The target is a bacterial OmpR/PhoB-type domain-containing protein, possibly just one domain of it: MGTLIIDLDKFEVTAEGAKVELTATEFKILQLLASRRGRVLTRDQILDFLWGTEKAVVDRTVDVHIRNLREKLGAAASLIKNIRGVGYKLEE

The starting binder is a nanobody (VHH) of 124 residues: DVQLVESGGGLVQPGGSLRLSCAYSGSLGSSFFMDWYRQAPGKERELVAGIVVTRRSGADSTNYADSVKGRFTISRDSAKNTVYLQMNSLKPEDTAVYYCNANVFRGGRIYNYWGQGTQVTVSS

This is the structural model for those sequences.
């Protein structure tokens, strides 16, 4: 399984020993999933945590950001599990 | 600034019940995680139960460690700023210090808060 290291103080991510450049949104999603490691967060919960209820943001926005995040993570993308019809979790 | 205070621990016989409370002060915001952890002597702290709280009440969700499923129930009372852990059918293996933990998303960061713990002892 891929190796993923998240440095919260430096806002840096290392995947497979190489530094990965993430957008602020991508980093926040990864941080959120990591804080609940092994437990699913729904798309609505992710939206609520990141953008709150005052923004007109749809579930597809989460999917787009997750797709971009997964592309940047390379082999470590396998740690982000898509629970079809529900949401996402970070799990080995 | 958030403070968590656990209560409700004590000594109970196997098969008995206890309800733990985690009272919180300060603002947790509209969306946060609350978890119960426990640590038995000589063991690592382990997750027992968790609840995801969102502004929209229909999105709250709960989760449990396999060892407590069917026996423990996590719930909240937002009016009292309290999260509960109802523990039924207690076993000696449930003996531990129980801690509540909050993860609060604020200003683009996740802040983690721990209470000081409450002792639960299950013994005949």
């Amino acid at each position: 399984m891929g190796t993923l290291i998240i440095d919260l103080d430096k806002f840096e991510v290392t995947a497979e020993g190489a530094k990965v450049e993430l957008t602020a949104t991508e980093f926040k999603i990864l941080q959120l999933l990591a804080s609940r490691r092994g437990r699913v967060l729904t798309r609505d919960q992710i939206l609520d945590f990141l953008w709150g209820t005052e923004k007109a943001v749809v579930d597809r926005t989460v999917d787009v950001h997750i797709r971009n995040l997964r592309e940047k993570l390379g082999a470590a993308a396998s740690l982000i599990k898509n629970i079809r019809g529900v949401g996402y979790k970070l799990e080995e | 600034d958030v403070q968590l205070v656990e209560s409700g621990g004590g000594l109970v016989q196997p098969g008995g019940s206890l309800r733990l409370s985690c009272a919180y002060s300060g603002s947790l915001g509209s969306s946060f995680f609350m978890d119960w952890y426990r640590q038995a002597p000589g063991k690592e702290r382990e997750l027992v139960a968790g609840i995801v709280v969102t502004r929209r009440s229909g999105a709250d969700s709960t989760n449990y460690a396999d060892s407590v499923k069917g026996r423990f129930t996590i719930s909240r009372d937002s009016a009292k700023n309290t999260v509960y852990l109802q523990m039924n059918s207690l076993k000696p293996e449930d003996t531990a210090v129980y801690y509540c933990n909050a993860n609060v998303f604020r200003g683009g960061r996740i802040y983690n808060y721990w209470g000081q713990g409450t002792q639960v002892t299950v013994s005949s």

The site is largely helical, mixing the target's hydrophobic Leu32, Leu41, Phe49 and Leu50 with polar and charged neighbours. Numbering runs sequentially along each chain and follows no antibody scheme.

In the binder's first recognition loop, CDR1, Ser31 hydrogen-bonds to target Asp48, Phe33 lies against the hydrophobic patch, and Asp35 forms salt bridges with target Arg36 and Arg39. In CDR2, Val52, Thr54 and Arg55 gather around target Gln45 and Asp48. In CDR3, Phe105 meets target Phe49 and Leu50, while Ile110 meets target Gln31 and Leu32. Framework residues add contacts with target Arg39 and Gln45.

All structures and outcomes here are computed, and none is measured in an experiment. Each variant is built on, and compared with, the best design so far, called the incumbent.

What would you expect if Gly108Leu were applied to the binder's CDR3?

Result: Expect stronger binding, probably. Glycine only grazes target Lys28 and Gln31. Leucine rests against target Phe11, Phe27 and Lys28, and its backbone hydrogen-bonds to Gln31. The likely benefit is that a hydrophobic side chain now covers aromatic surface that glycine cannot reach. This variant becomes the incumbent.

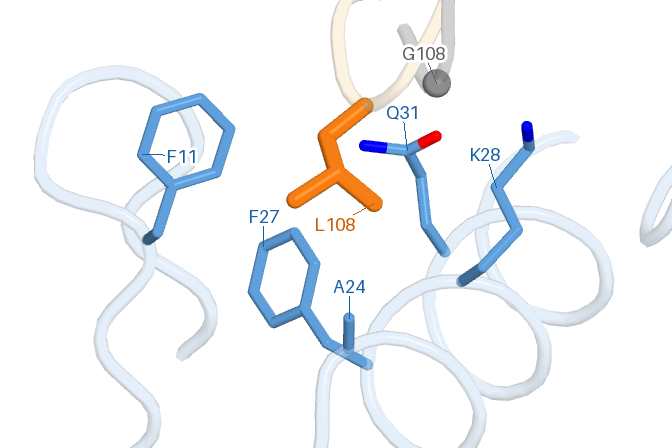
Gly108Leu is shown with the old residue in gray, the new side chain in orange, and target Phe11, Ala24, Phe27, Lys28 and Gln31 in blue. Each close-up shows one of several predicted models, with close polar atoms joined by dashes; the description keeps to bonds found in a majority of the models.

Does Ser31Leu, in CDR1, disrupt the binder's association with the target?

Result: Yes, association is predicted to suffer. Serine hydrogen-bonds to target Asp48 and touches Phe49, whereas leucine meets Gln45 instead. Binder Phe33 and Val52 also lose target Phe49, suggesting that the added bulk disturbs nearby packing. Ser31 stays.

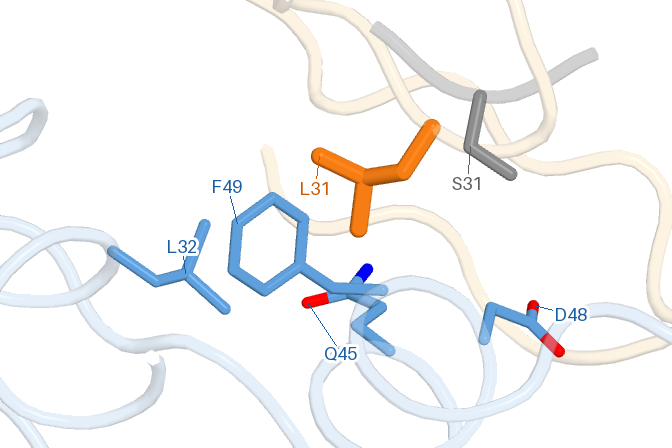
Ser31Leu is shown with target Leu32, Gln45, Asp48 and Phe49.

Can you estimate whether Thr54Phe, in CDR2, improves, impairs or maintains binding?

Result: It likely impairs binding, and severely. Threonine fits against target Gln45 and Asp48, but the variant cannot be placed reliably on the target. A large aromatic ring may simply not fit this polar spot.

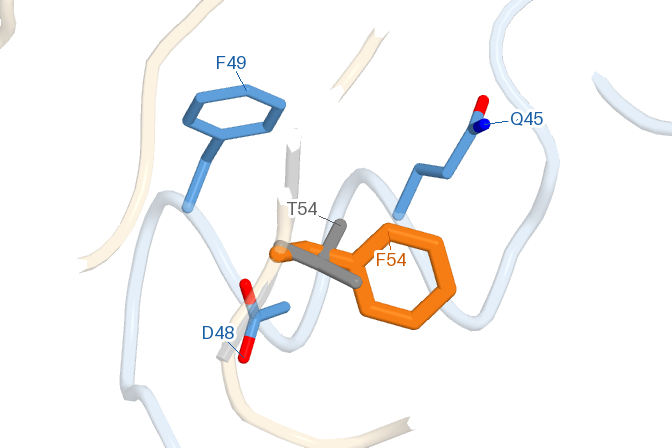
Thr54Phe is shown with target Gln45, Asp48 and Phe49.

Where does the Ser31Thr variant stand relative to the incumbent?

Result: Behind it in predicted binding. Threonine touches target Asp48 and Phe49 but lacks serine's hydrogen bond, despite keeping a hydroxyl. Binder Thr54 and Arg55 also lose packing against target Asp48, so the extra methyl group may unsettle the neighbouring loop.

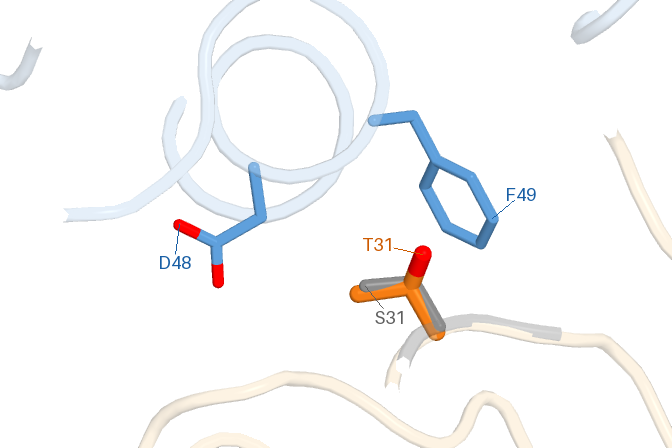
Ser31Thr is shown with target Asp48 and Phe49.

What is your best estimate: does Phe33Glu, in CDR1, strengthen, weaken or preserve binding?

Result: It weakens binding greatly, by this prediction. The ring lies against target Ser35, Arg36, Leu41 and Phe49, and with glutamate no dependable complex emerges. Although target Arg36 offers an opposite charge, this position seems to need hydrophobic bulk more.

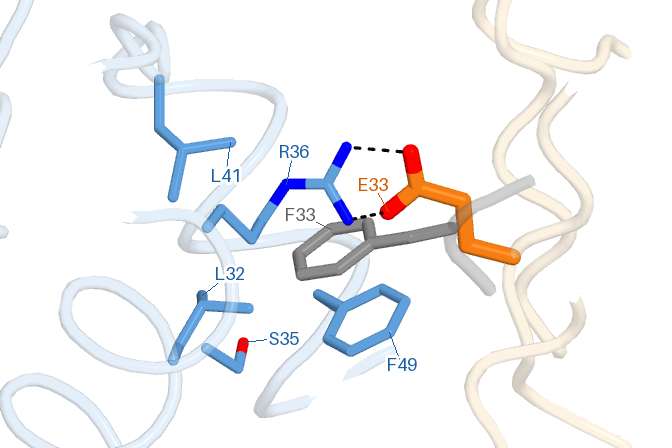
Phe33Glu is shown with target Leu32, Ser35, Arg36, Leu41 and Phe49.

Does Arg109Leu, in CDR3, leave the binder's affinity intact?

Result: No, predicted affinity drops. Both side chains touch target Phe11, but only arginine forms a salt bridge with target Asp9. Hydrophobic contact alone apparently cannot replace that charge pairing, so Arg109 stays.

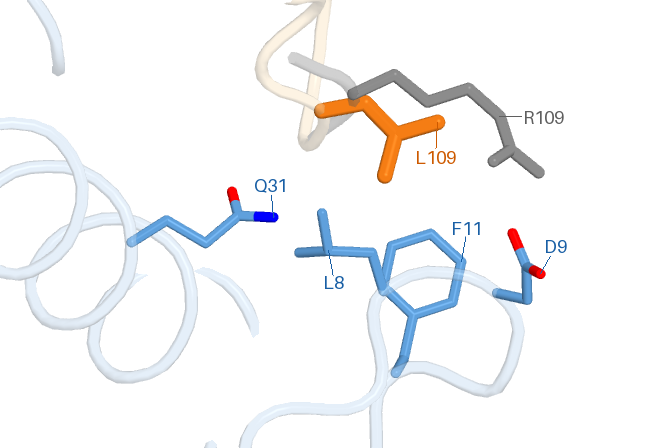
Arg109Leu is shown with target Leu8, Asp9, Phe11 and Gln31.

What would you expect if Val52Leu and Thr54Phe in CDR2 were combined with Ile110Trp in CDR3?

Result: Expect much weaker binding. In the incumbent, Val52 sits among target Arg36, Leu41, Gln45 and Phe49, Thr54 against target Gln45 and Asp48, and Ile110 against target Leu8 and Gln31. Enlarging all three leaves no trustworthy pose. Thr54Phe is very damaging alone, so this says little about its companions.

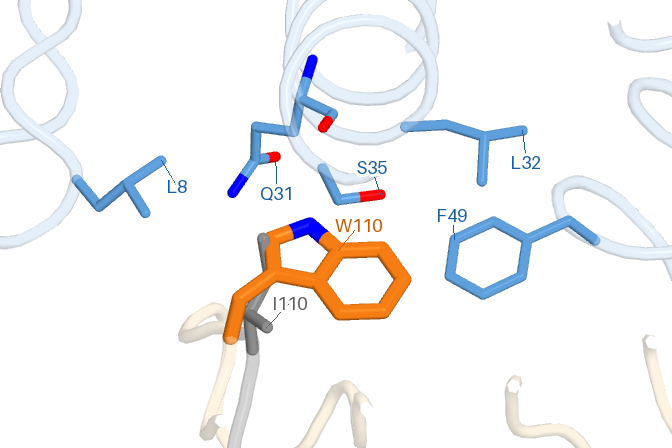
Ile110Trp is shown with target Leu8, Gln31, Leu32, Ser35 and Phe49.

Do Phe32Tyr, Thr54Ser and Arg109His, one in each CDR, together disrupt association?

Result: Yes, modelled association is weaker. Binder position 32 only brushes target Phe49 with either ring. Ser54 trades threonine's packing for a hydrogen bond to target Asp48, and His109 keeps target Phe11 but loses the salt bridge to Asp9. That loss echoes Arg109Leu, though this variant cannot separate the three effects.

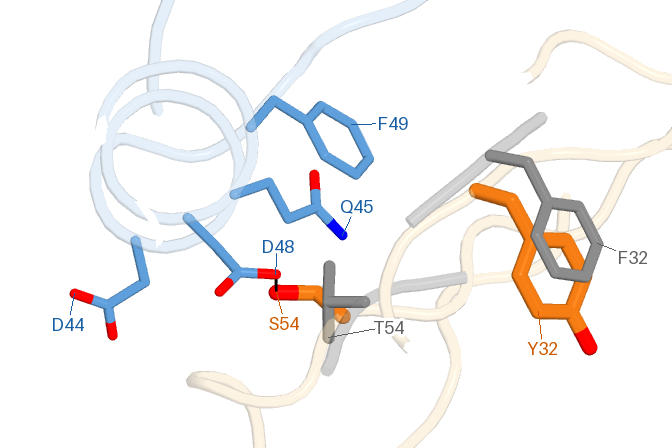
Thr54Ser and Phe32Tyr are shown with target Asp44, Gln45, Asp48 and Phe49.

Would you estimate that Phe32Ile, Asp35Ala and Ile110Val together improve, impair or maintain binding?

Result: They likely impair it greatly, and no reliable bound arrangement is found. Alanine cannot form binder Asp35's salt bridges with target Arg36 and Arg39, which is a plausible cause. However, valine also shortens a side chain touching target Leu8 and Gln31, and binder position 32 loses its ring, so the blame remains unassigned.

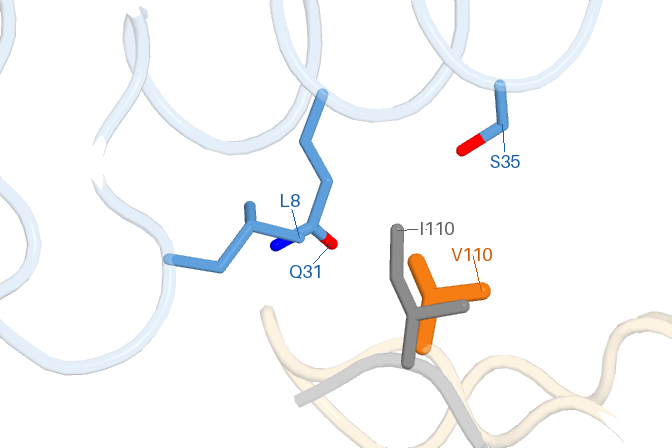
Ile110Val is shown with target Leu8, Gln31 and Ser35, with the variant laid onto the earlier design's pose.

Where does Phe105Trp, in CDR3, place the binder relative to the incumbent?

Result: Behind it, as computed. Either ring contacts target Lys28, Gln31, Leu32 and Phe49, so the larger one finds no new partner. Meanwhile binder Arg55 loses its salt bridge with target Asp48, hinting that accommodating tryptophan has a cost elsewhere.

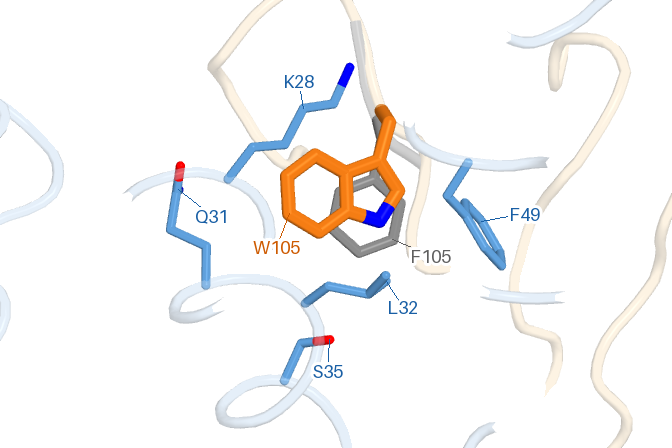
Phe105Trp is shown with target Lys28, Gln31, Leu32, Ser35 and Phe49.

By your best estimate, does Ser31Asp strengthen, weaken or preserve binding?

Result: It weakens predicted binding. Aspartate still touches target Phe49, but puts a negative charge beside target Asp48, where serine offers a hydrogen bond. Repulsion is the likely problem. Binder Arg56 takes over the salt bridge to that target aspartate from binder Arg55, without rescuing the variant.

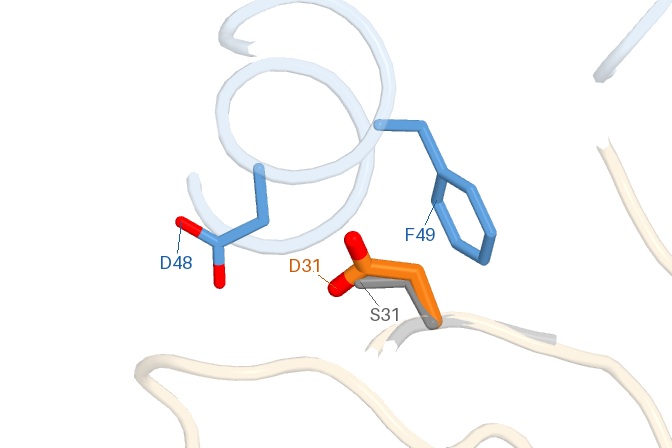
Ser31Asp is shown with target Asp48 and Phe49.

Does Phe105Tyr leave affinity intact?

Result: No, computed affinity falls. Tyrosine keeps target Lys28, Leu32 and Phe49 but loses Gln31, and the backbone of binder Ala59 no longer bonds to target Gln45. Taken with the tryptophan result, this suggests that the space suits a plain phenyl ring.

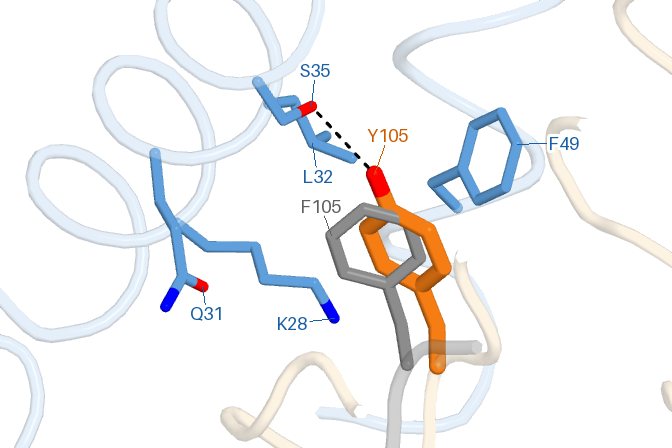
Phe105Tyr is shown with target Lys28, Gln31, Leu32, Ser35 and Phe49.

What would you expect from Thr54Ser on its own?

Result: Expect weaker binding, most likely. Threonine nestles against target Gln45 and Asp48, while serine hardly reaches Asp48, and binder Arg55 loses its salt bridge there. Since phenylalanine also fares poorly, position 54 appears sensitive to size in both directions.

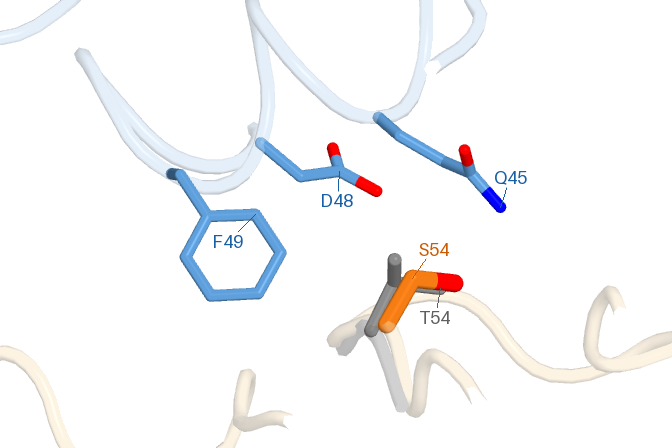
Thr54Ser is shown with target Gln45, Asp48 and Phe49.

Does Ile110Leu, in CDR3, disrupt association?

Result: No, association is predicted to improve. Leucine gives up target Leu8 but stays against Gln31 and adds a backbone hydrogen bond to it, while binder Arg109 picks up target Leu8. Moving the side chain's branch away from the backbone may let the loop settle better. The gain comes even though binder Ser31 and Arg55 lose hydrogen bonds to target Asp48. The new incumbent carries Gly108Leu and Ile110Leu.

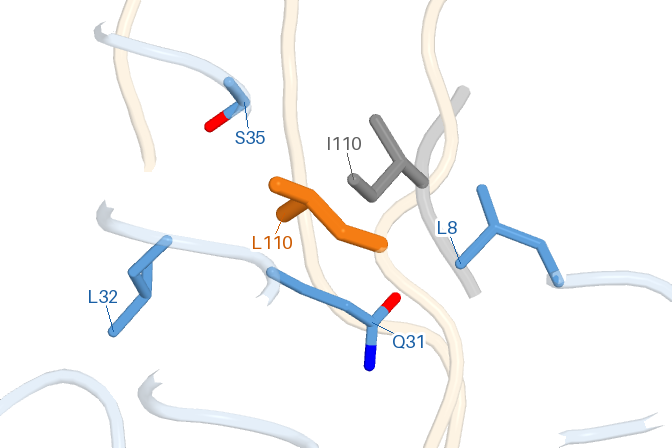
Ile110Leu is shown with target Leu8, Gln31, Leu32 and Ser35.

Can you estimate whether Phe32Ile alone improves, impairs or maintains binding?

Result: It likely impairs binding. Both side chains merely skim target Phe49, so their own contacts do not explain the outcome. The effect may be indirect: hydrogen bonds to target Asp48 return, but binder Val52, Ser61 and Phe105 lose target Leu41, Gln45 and Phe49, respectively.

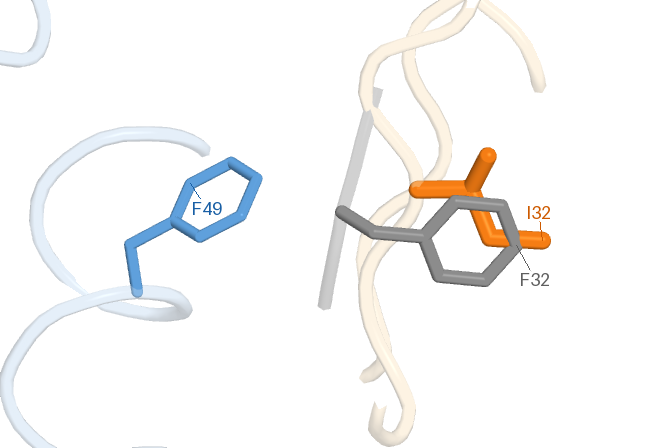
Phe32Ile is shown with target Phe49.

Where does a variant with Val52Leu, Thr54Ile and Leu108Trp stand relative to the incumbent?

Result: Far behind it in predicted binding. In CDR2, Leu52 loses valine's contacts with target Arg36 and Leu41, and Ile54 loses target Gln45. In CDR3, Trp108 exchanges target Ala24 and Lys28 for Phe27. The bulkier set seems to fit less closely, though no single mutation can be blamed.

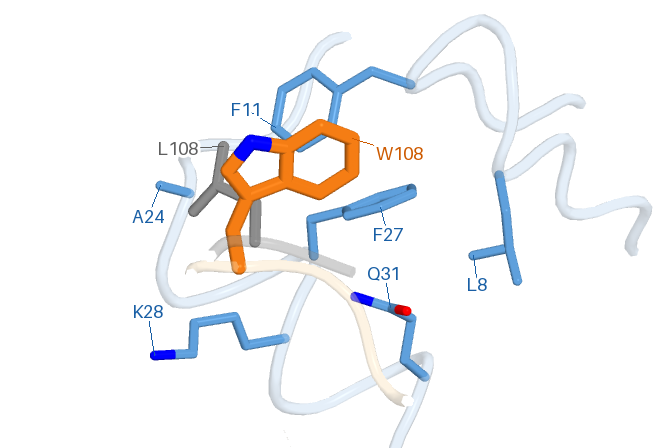
Leu108Trp is shown with target Leu8, Phe11, Ala24, Phe27, Lys28 and Gln31.

What is your best estimate: do Ser31Asn, Phe33Trp and Val52Ile together strengthen, weaken or preserve binding?

Result: They strengthen it, by this prediction. Binder Asn31 hydrogen-bonds to the backbone of target Phe49, a residue that serine only leans on. Binder Trp33 keeps target Arg36 and Phe49, drops Ser35, and adds Leu32, Leu41 and Gln45. Binder Ile52 keeps target Gln45 and Phe49 while trading Arg36 and Leu41 for Asp48.

The pose shifts, bringing binder Leu108 onto target Phe27 and binder Leu110 onto target Phe49. Binder Asp35 lets go of target Arg39, and binder Thr54 leaves target Gln45 and Asp48. Broader hydrophobic coverage may explain the gain, but the credit belongs to the three mutations jointly, and all pass into the new incumbent.

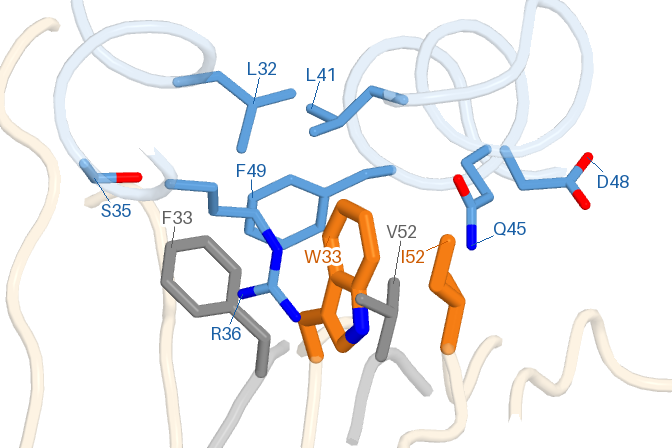
Phe33Trp and Val52Ile are shown with target Leu32, Ser35, Arg36, Leu41, Gln45, Asp48 and Phe49.

Does Ser30Asp, in CDR1, leave affinity intact?

Result: Yes, predicted affinity is about the same. Neither side chain makes lasting contact with the target, which probably explains the tolerance, although binder Asn31 loses its hydrogen bond to target Phe49. The mutation is not carried forward.

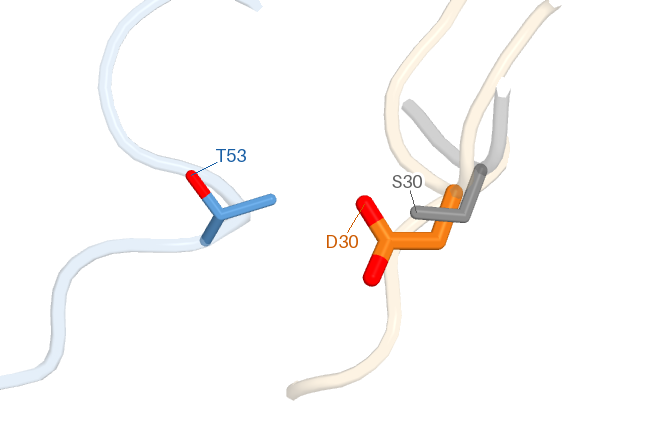
Ser30Asp is shown with target Thr53.

What would you expect if Arg56Thr were applied to CDR2?

Result: Expect roughly unchanged binding. Arginine and threonine both rest against target Thr53, so neither length nor positive charge seems important here in this pose. The incumbent keeps Arg56.

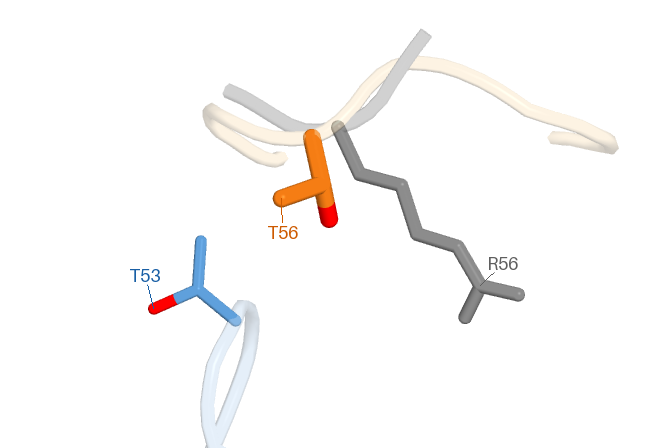
Arg56Thr is shown with target Thr53.

The best design overall carries Ser31Asn, Phe33Trp, Val52Ile, Gly108Leu and Ile110Leu. It is predicted to bind far better than the starting nanobody, with moderate confidence in the modelled interface.

Its sequence is: DVQLVESGGGLVQPGGSLRLSCAYSGSLGSNFWMDWYRQAPGKERELVAGIIVTRRSGADSTNYADSVKGRFTISRDSAKNTVYLQMNSLKPEDTAVYYCNANVFRGLRLYNYWGQGTQVTVSS

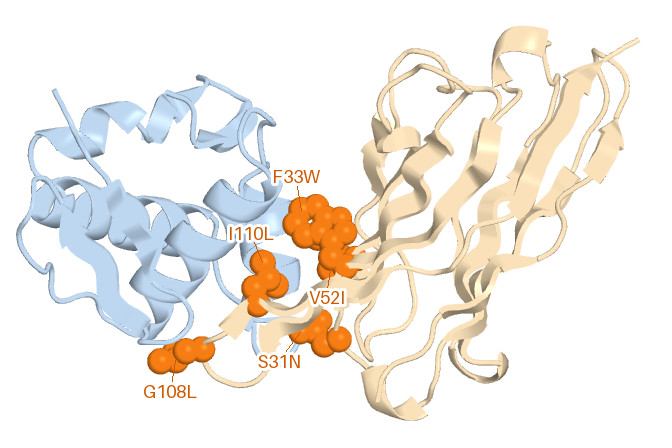
The whole final complex is shown with the target in pale blue, the binder in pale orange, and the side chains that differ from the start as orange spheres.

For this target, the predictions favor closely fitted hydrophobic side chains flanked by complementary charges. In the binder's CDR3, they favor leucine at 108 over target Phe11, Ala24 and Phe27, with leucine at 110 and phenylalanine at 105 against target Gln31 and Phe49. The backbones of both leucines hydrogen-bond to target Gln31. In CDR1 and CDR2, they favor a polar Asn31, an aromatic Trp33 and a branched Ile52 as a set around target Phe49. The favored designs also keep an acid at binder position 35 facing target Arg36, and arginine at 109 facing target Asp9.

The predictions argue against an acid at binder position 33, against leucine, threonine or aspartate at 31, and against enlarging the ring at 105 or removing the charge at 109. They prefer threonine at 54 to either serine or phenylalanine, and phenylalanine at 32 to isoleucine despite its faint contact. Binder positions 30 and 56 tolerate the mutations tried, but show no predicted gain from them.